The target was the DNA repair protein RAD33 from Kluyveromyces: MGKKSLSYDTIDKWEHAHMPYEIEDEVLNLYVKFTEESELKWVDIALFYEQLEVPKEWVSLLEPRDLCIDGLDVIDFDKLMDTTYRLLIFMDNAAIIDKQWELLLRYSGRMEQFPNVSLRKHVLSVKDVQKAAVQVDMDQSMIVSMVSWATNGERVFVTYIDFAHCLGKMGVLRY

The starting binder was a nanobody, numbered sequentially along its chain: QVQLVESGGGLVQPGRSLRLSCAASGYTLSDYENAWYRQAPGKQRELVASIDWLGIIEYADSVKGRFTISRDNGKNTVYLQMNSLKPEDTAVYYCNVGWERYWGQGTQVTVSS

Computed backbone of the complex, before any changes:
């Protein structure tokens, strides 16, 4: 994290990042194949990502709202393309994301409290994030972003994926 | 409206078994991570076992080999089979869904000679 702060340019670049054409074509072709007979549904997504060779430990970090039409179990195509690209970026940057996440977990006390939870399955409350922020030089606007994501959804906590998005907005991730 | 109802707790002697159940209504358990947590008097709540939507299972070191988490999607219910119970397992057990989003009311398990 360092002393980086959010800027409009890095946020804008992250939010408008688009999948390279070659990858987009691969994902689209698979989507068309899965939708020949019926809609692609949440129950099908594990097989979909298996054929794209996305490891199960990464797929397990997703939830329906990342991919589905709001309130339905049907995959939203635009969400699929965006989420798939974000996931690929996170996988490519896993070392830095994991390192920074572990620091937050250690400084918040979560690692000590729940030592048997795997690294990427931990969550952080707003208080956990605030407690750790001083130790990892997390910008106050970054804290607001994480809280906004946590309170805007069905969660009152920050997940690994929420955190990875924040790193993307900060310009920390290569893509 | 999401509701989680735990059942199956009770008083048992060391070495005996119990099976906890958590029946969900208002959403589909298999779409999310499901977990059992427990909280003993004077201690913080701790993870006991989890099963994610892909079926990947994790256990606390203290219960590995003795406890088994499972899910019946047809009944929208998650289970915790607790074998070889020890006094240290005495706690209120809580069902949890969606990475700590929804909690049941808890069911007491007491292991005493």
């Amino acid at each position: 994290m360092g002393k980086k702060s959010l800027s409009y340019d890095t946020i804008d670049k992250w939010e408008h990042a688009h999948m390279p054409y070659e990858i987009e074509d691969e994902v689209l072709n698979l989507y068309v194949k899965f939708t020949e007979e019926s809609e692609l549904k949440w129950v099908d997504i594990a097989l979909f990502y298996e054929q794209l060779e996305v490891p199960k430990e990464w797929v397990s970090l997703l939830e329906p709202r990342d991919l589905c039409i709001d309130g339905l179990d049907v995959i939203d195509f635009d969400k699929l393309m965006d989420t798939t690209y974000r996931l690929l970026i996170f996988m490519d940057n896993a070392a830095i994301i994991d390192k920074q996440w572990e620091l937050l977990l250690r400084y918040s006390g979560r690692m000590e409290q729940f030592p048997n939870v795997s690294l990427r399955k931990h969550v952080l409350s707003v208080k956990d994030v605030q407690k750790a922020a001083v130790q990892v030089d997390m910008d106050q606007s970054m804290i607001v972003s994480m809280v906004s994501w946590a309170t805007n959804g069905e969660r009152v906590f920050v997940t690994y994926i929420d955190f990875a998005h924040c790193l993307g907005k900060m310009g920390v991730l290569r893509y | 409206q999401v509701q989680l109802v735990e059942s199956g707790g009770g008083l048992v002697q060391p070495g005996r078994s119990l099976r906890l159940s958590c029946a969900a209504s208002g959403y589909t358990l298999s779409d999310y991570e499901n977990a059992w947590y427990r909280q003993a008097p004077g201690k913080q709540r701790e993870l006991v076992a989890s099963i994610d939507w892909l079926g990947i299972i994790e256990y606390a070191d203290s219960v590995k080999g003795r406890f088994t988490i499972s899910r019946d999607n047809g009944k929208n219910t998650v289970y915790l089979q607790m074998n070889s119970l020890k006094p240290e397992d005495t706690a209120v057990y809580y069902c949890n869904v969606g990475w700590e989003r929804y909690w049941g009311q808890g069911t007491q398990v007491t292991v005493s000679s």

The site combined helices and loops. The target's Trp42, Ile45, Val59, Ser60 and Leu62 surrounded the binder's Trp53, while its charged Lys121 and Arg110 paired with binder acids. All structures and binding outcomes here were computed, not measured. Each design was compared with the baseline, the best design up to that point.

With E58M in CDR2, the binder was predicted to engage the target about as readily as before. Glu58 had hydrogen-bonded to target Ser118, whereas methionine only grazed target Asn116. That bond seemed dispensable, and the baseline stayed.

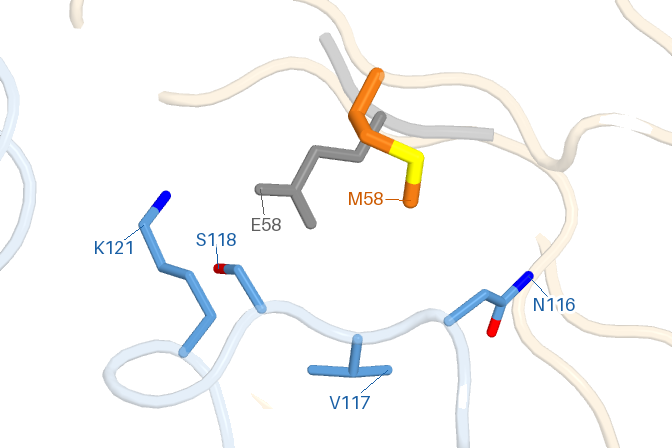
E58M near target Asn116 and Ser118, with the old side chain gray, the new one orange and target residues blue. Here and below, any dashes link polar atoms that lie close in one sampled model; a bond that most other predictions lack is treated as absent in the text.

Modeled together, D31N and Y32N in CDR1 appeared to impair binding. Asn31 still touched target Pro64 but lost the aspartate's hydrogen bond and packing with target Trp42. Asn32 gave up the tyrosine's contact with Pro64 and only brushed target Glu63. Either loss could have mattered, and the pair was dropped.

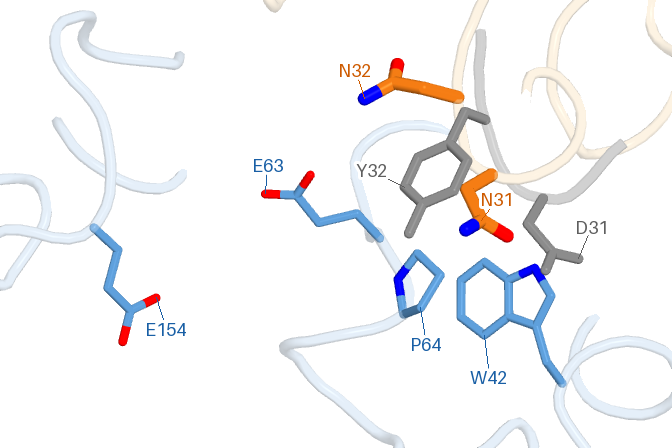
D31N and Y32N beside target Trp42, Glu63 and Pro64.

Predicted binding for Y32D alone was far weaker than for the baseline. Aspartate made no lasting target contact, and framework contacts with target Gln113 and Asn116 also lapsed. Aromatic rings stack well against proline, so a short acid near target Glu63 was probably a poor replacement for the ring on Pro64. Tyr32 stayed.

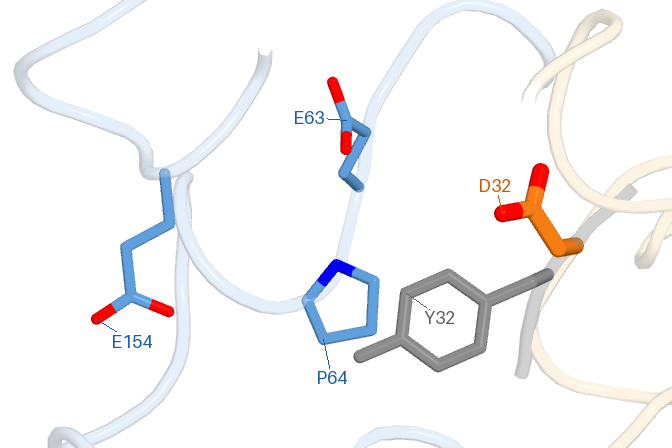
Y32D with target Glu63 and Pro64.

When D31A was combined with W99F in CDR3, the binder became a looser predicted partner. Alanine kept target Pro64 but lost Trp42. Trp99 had lain against target Leu61, Glu63, Val123 and Phe157, while the smaller phenylalanine met only target Lys121. The two effects could not be separated, and neither substitution was kept.

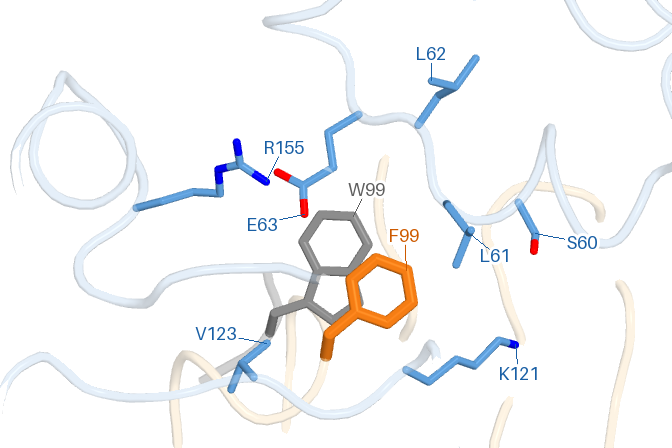
W99F among target Leu61, Glu63, Lys121 and Val123.

The modeled complex suggested that W99R tightened binding. Of the tryptophan's partners, arginine retained only target Val123, so the contacts did not explain the gain. A positive charge may have suited the neighborhood of target Glu63, though no salt bridge appeared in this model. This design became the baseline.

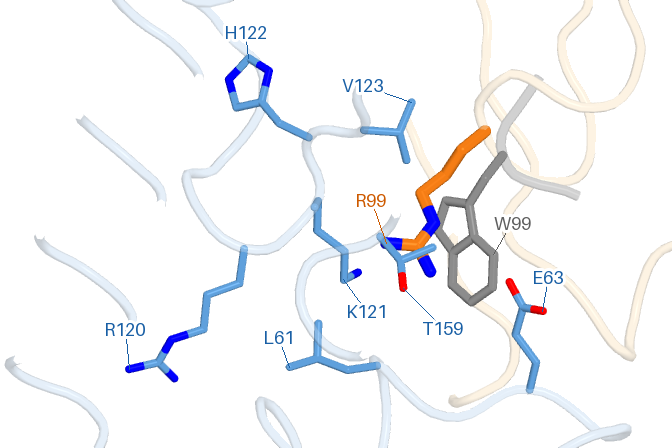
W99R near target Leu61, Glu63 and Val123.

In this binder, Y32F with E33K sharply reduced predicted binding, and no reliable bound arrangement emerged. Tyr32 had rested on target Pro64, and Glu33 had formed a salt bridge with target Lys121. Setting lysine against lysine was a plausible cause, but the lost tyrosine hydroxyl could not be excluded. Both were discarded.

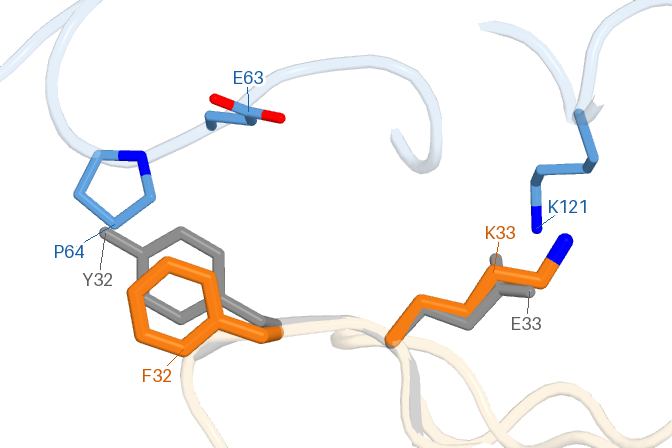
Y32F and E33K laid onto the earlier design's pose, beside target Pro64 and Lys121.

Carrying D31G and L54G, the binder was expected to bind much less readily. Gly31 exchanged contact with target Pro64 for a backbone hydrogen bond to Trp42. Leu54 in CDR2 had covered target Ala46, Lys56, Val59 and Ser60, whereas glycine scarcely reached Ala46. New contacts from binder Asp52 and Trp53 apparently could not offset the lost packing or added flexibility, and the baseline stood.

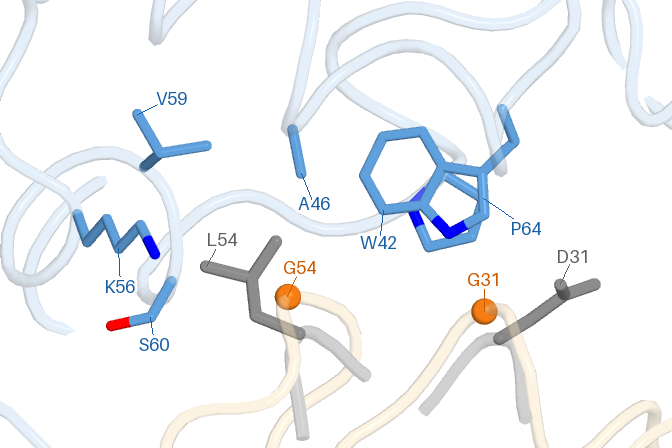
L54G and D31G with target Trp42, Ala46, Val59, Ser60 and Pro64.

The next model paired Y32F with I56Y, and binding appeared to suffer. Phenylalanine preserved the contact with target Pro64, and binder Tyr56 leaned on target Lys56, which isoleucine had only skimmed. These contacts offered no clear reason for the decline, and neither substitution was carried forward.

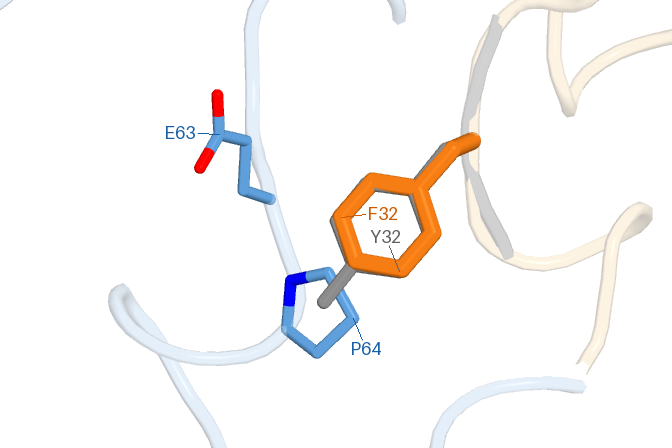
Y32F beside target Glu63 and Pro64.

Predicted binding for L54V with R101E was stronger than for the baseline. Valine kept target Val59 and Ser60 but released Ala46 and Lys56. In CDR3, Arg101 had bridged to target Glu63 while sitting close to the like charge of target Arg155; glutamate only touched target Phe157. Binder Asp31 also regained its hydrogen bond to target Trp42, and Trp53 added packing against target Leu62. Relieved repulsion or a better seated CDR2 might have helped, and both substitutions entered the baseline.

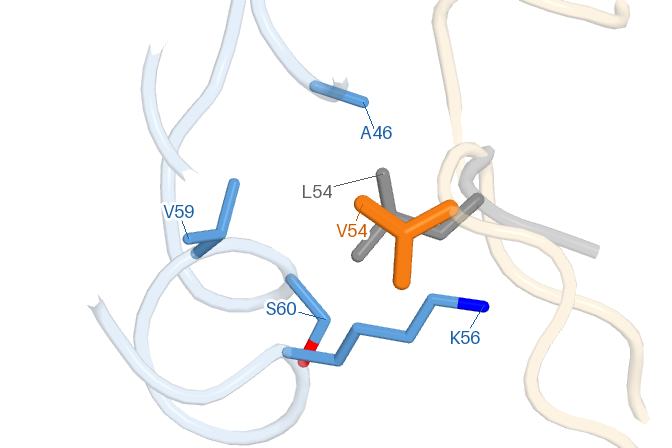
L54V facing target Ala46, Lys56, Val59 and Ser60.

With D31N introduced alone, the binder was an essentially unchanged predicted partner. Asparagine reproduced the aspartate's hydrogen bond and packing with target Trp42, so the negative charge seemed unnecessary. This hinted that Y32N had caused the earlier pair's decline, although the baseline had since changed. Asp31 was retained.

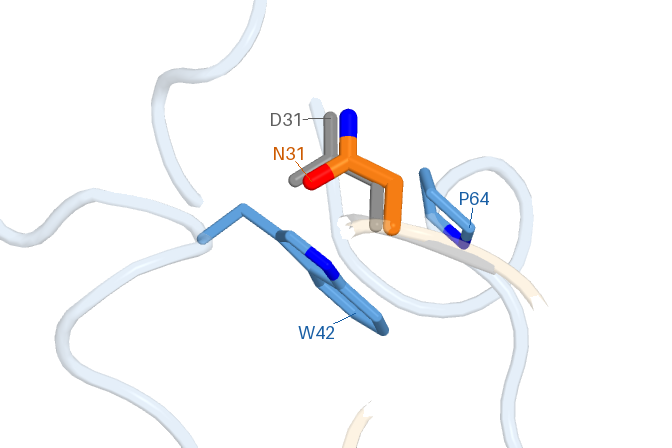
D31N next to target Trp42 and Pro64.

Modeling suggested that D31Y with G55D tightened binding. Where aspartate had reached only target Trp42, tyrosine lay against Trp42, Val43 and Asp73 and hydrogen-bonded to Asp73. A ring tipped with a hydroxyl suited this mixed nonpolar and acidic patch. Binder position 55 made no persistent contact before or after, which pointed toward tyrosine without isolating its effect. The pair joined the baseline.

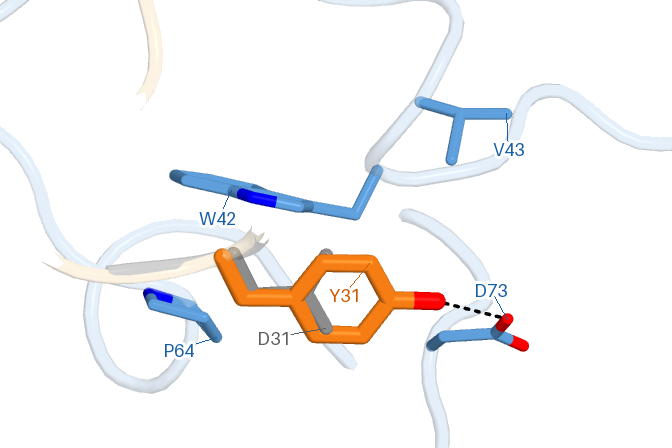
D31Y with target Trp42, Val43 and Asp73.

Together, Y31V and R99D greatly reduced computed binding. Valine touched target Trp42 and Pro64 but lost Val43 and Asp73. Arg99 by now formed a salt bridge with target Glu63, and aspartate, though still against target Val123, put a negative charge beside that acid. Repulsion probably compounded the loss of the ring, and the design was set aside.

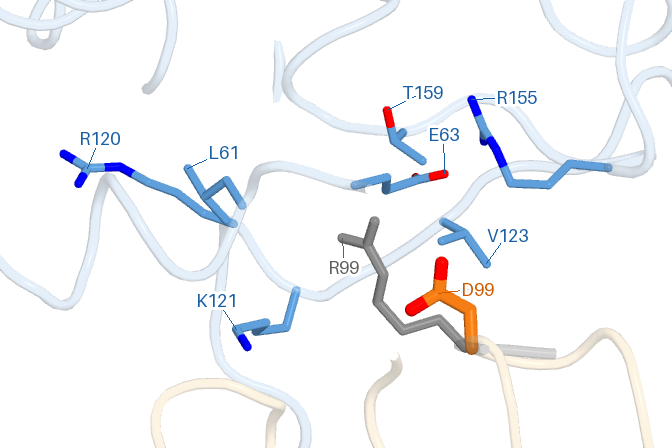
R99D near target Glu63 and Val123.

Given Y31E and D52E, the binder was predicted to bind far less readily. Glu31, like valine, met target Trp42 and Pro64 while losing Val43 and Asp73. Glu52 preserved the salt bridge to target Lys121 and added a hydrogen bond to Ser60, but binder Val54 lost its hold on target Lys56, and Glu58 its bond to target Ser118. The longer acid may have displaced CDR2. Neither substitution was kept.

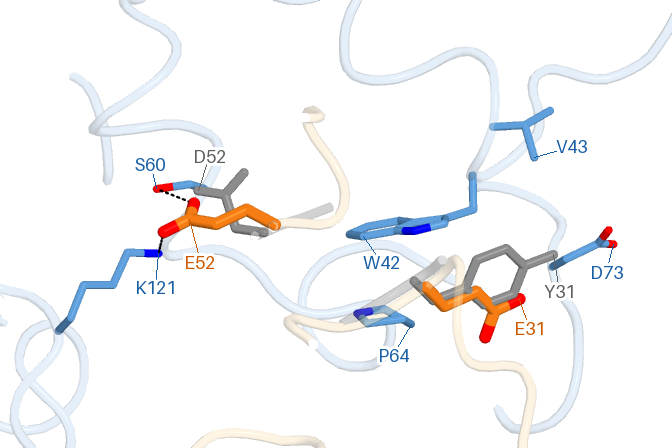
Y31E and D52E with target Trp42, Ser60, Asp73 and Lys121.

A model containing V54Q and E100M appeared to bind less well. Valine had contacted target Lys56 and Ser60; glutamine hydrogen-bonded to both and touched Ala46 and Val59, but binder Trp53 lost its bond to the Ser60 backbone. Methionine traded Glu100's salt bridge with target Arg110 and contact with Val123 for target Phe157. The new bonds seemingly did not repay these losses, so the baseline remained.

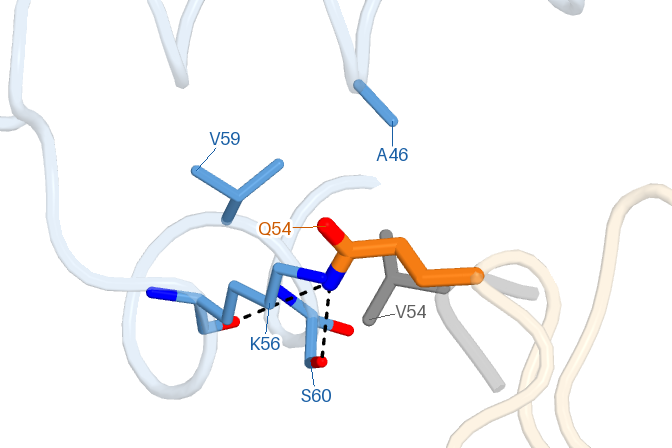
V54Q among target Ala46, Lys56, Val59 and Ser60.

Binding for Y31V with Y32D was predicted to be weaker than for the baseline. Valine again lost target Val43 and Asp73, and aspartate left target Pro64 without finding another stable partner. Removing both CDR1 rings probably cost packing, although the decline was milder than for Y32D alone on the starting binder. Both tyrosines stayed.

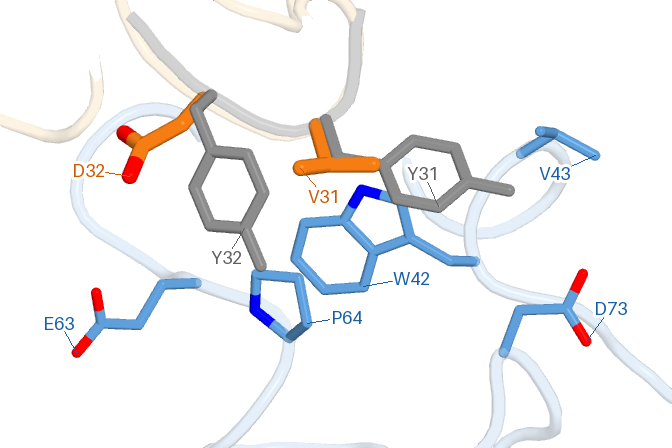
Y31V and Y32D with target Trp42, Val43, Pro64 and Asp73.

Combining Y32L with E33K gave a looser predicted partner. Leucine hardly reached target Pro64, and lysine replaced the salt bridge to target Lys121 with a glancing contact. Both changes plausibly contributed, and neither was adopted.

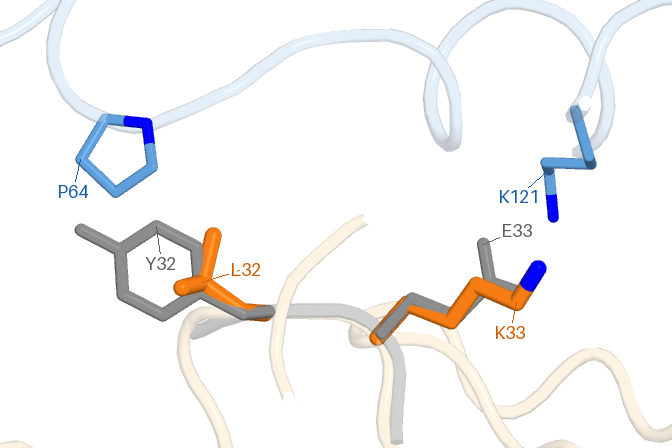
Y32L and E33K beside target Pro64 and Lys121.

The best design overall carried D31Y, L54V, G55D, W99R and R101E. Its interface was modeled with confidence, and its predicted binding was far better than that of the start: QVQLVESGGGLVQPGRSLRLSCAASGYTLSYYENAWYRQAPGKQRELVASIDWVDIIEYADSVKGRFTISRDNGKNTVYLQMNSLKPEDTAVYYCNVGREEYWGQGTQVTVSS

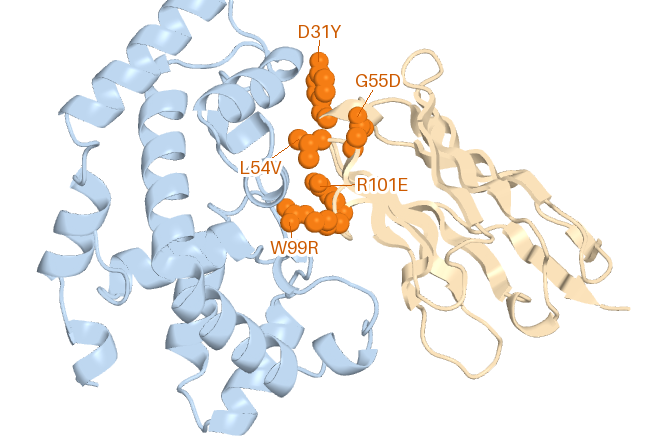
The final complex, with the target pale blue, the binder pale orange and side chains differing from the start as orange spheres.

For this target, the predictions favored two tyrosines in CDR1: Tyr31 spanning target Trp42, Val43 and Asp73, and Tyr32 against target Pro64. In CDR2, they favored a compact nonpolar residue at position 54, against target Lys56 and Ser60. Neighboring Trp53 contacted target Trp42, Ile45, Val59, Ser60 and Leu62, but was never varied, so its importance was inferred from structure alone.

The predictions also favored complementary charges: binder Glu33 and Asp52 at target Lys121, Arg99 at target Glu63, and Glu100 at target Arg110. Position 58 tolerated methionine, while the acids at 55 and 101 were never tested alone. They disfavored aspartate at 32 most directly. On the less certain evidence of paired substitutions, they also argued against lysine at 33, a longer acid at 52, glycine at 54, an acid at 99 and giving up Tyr31.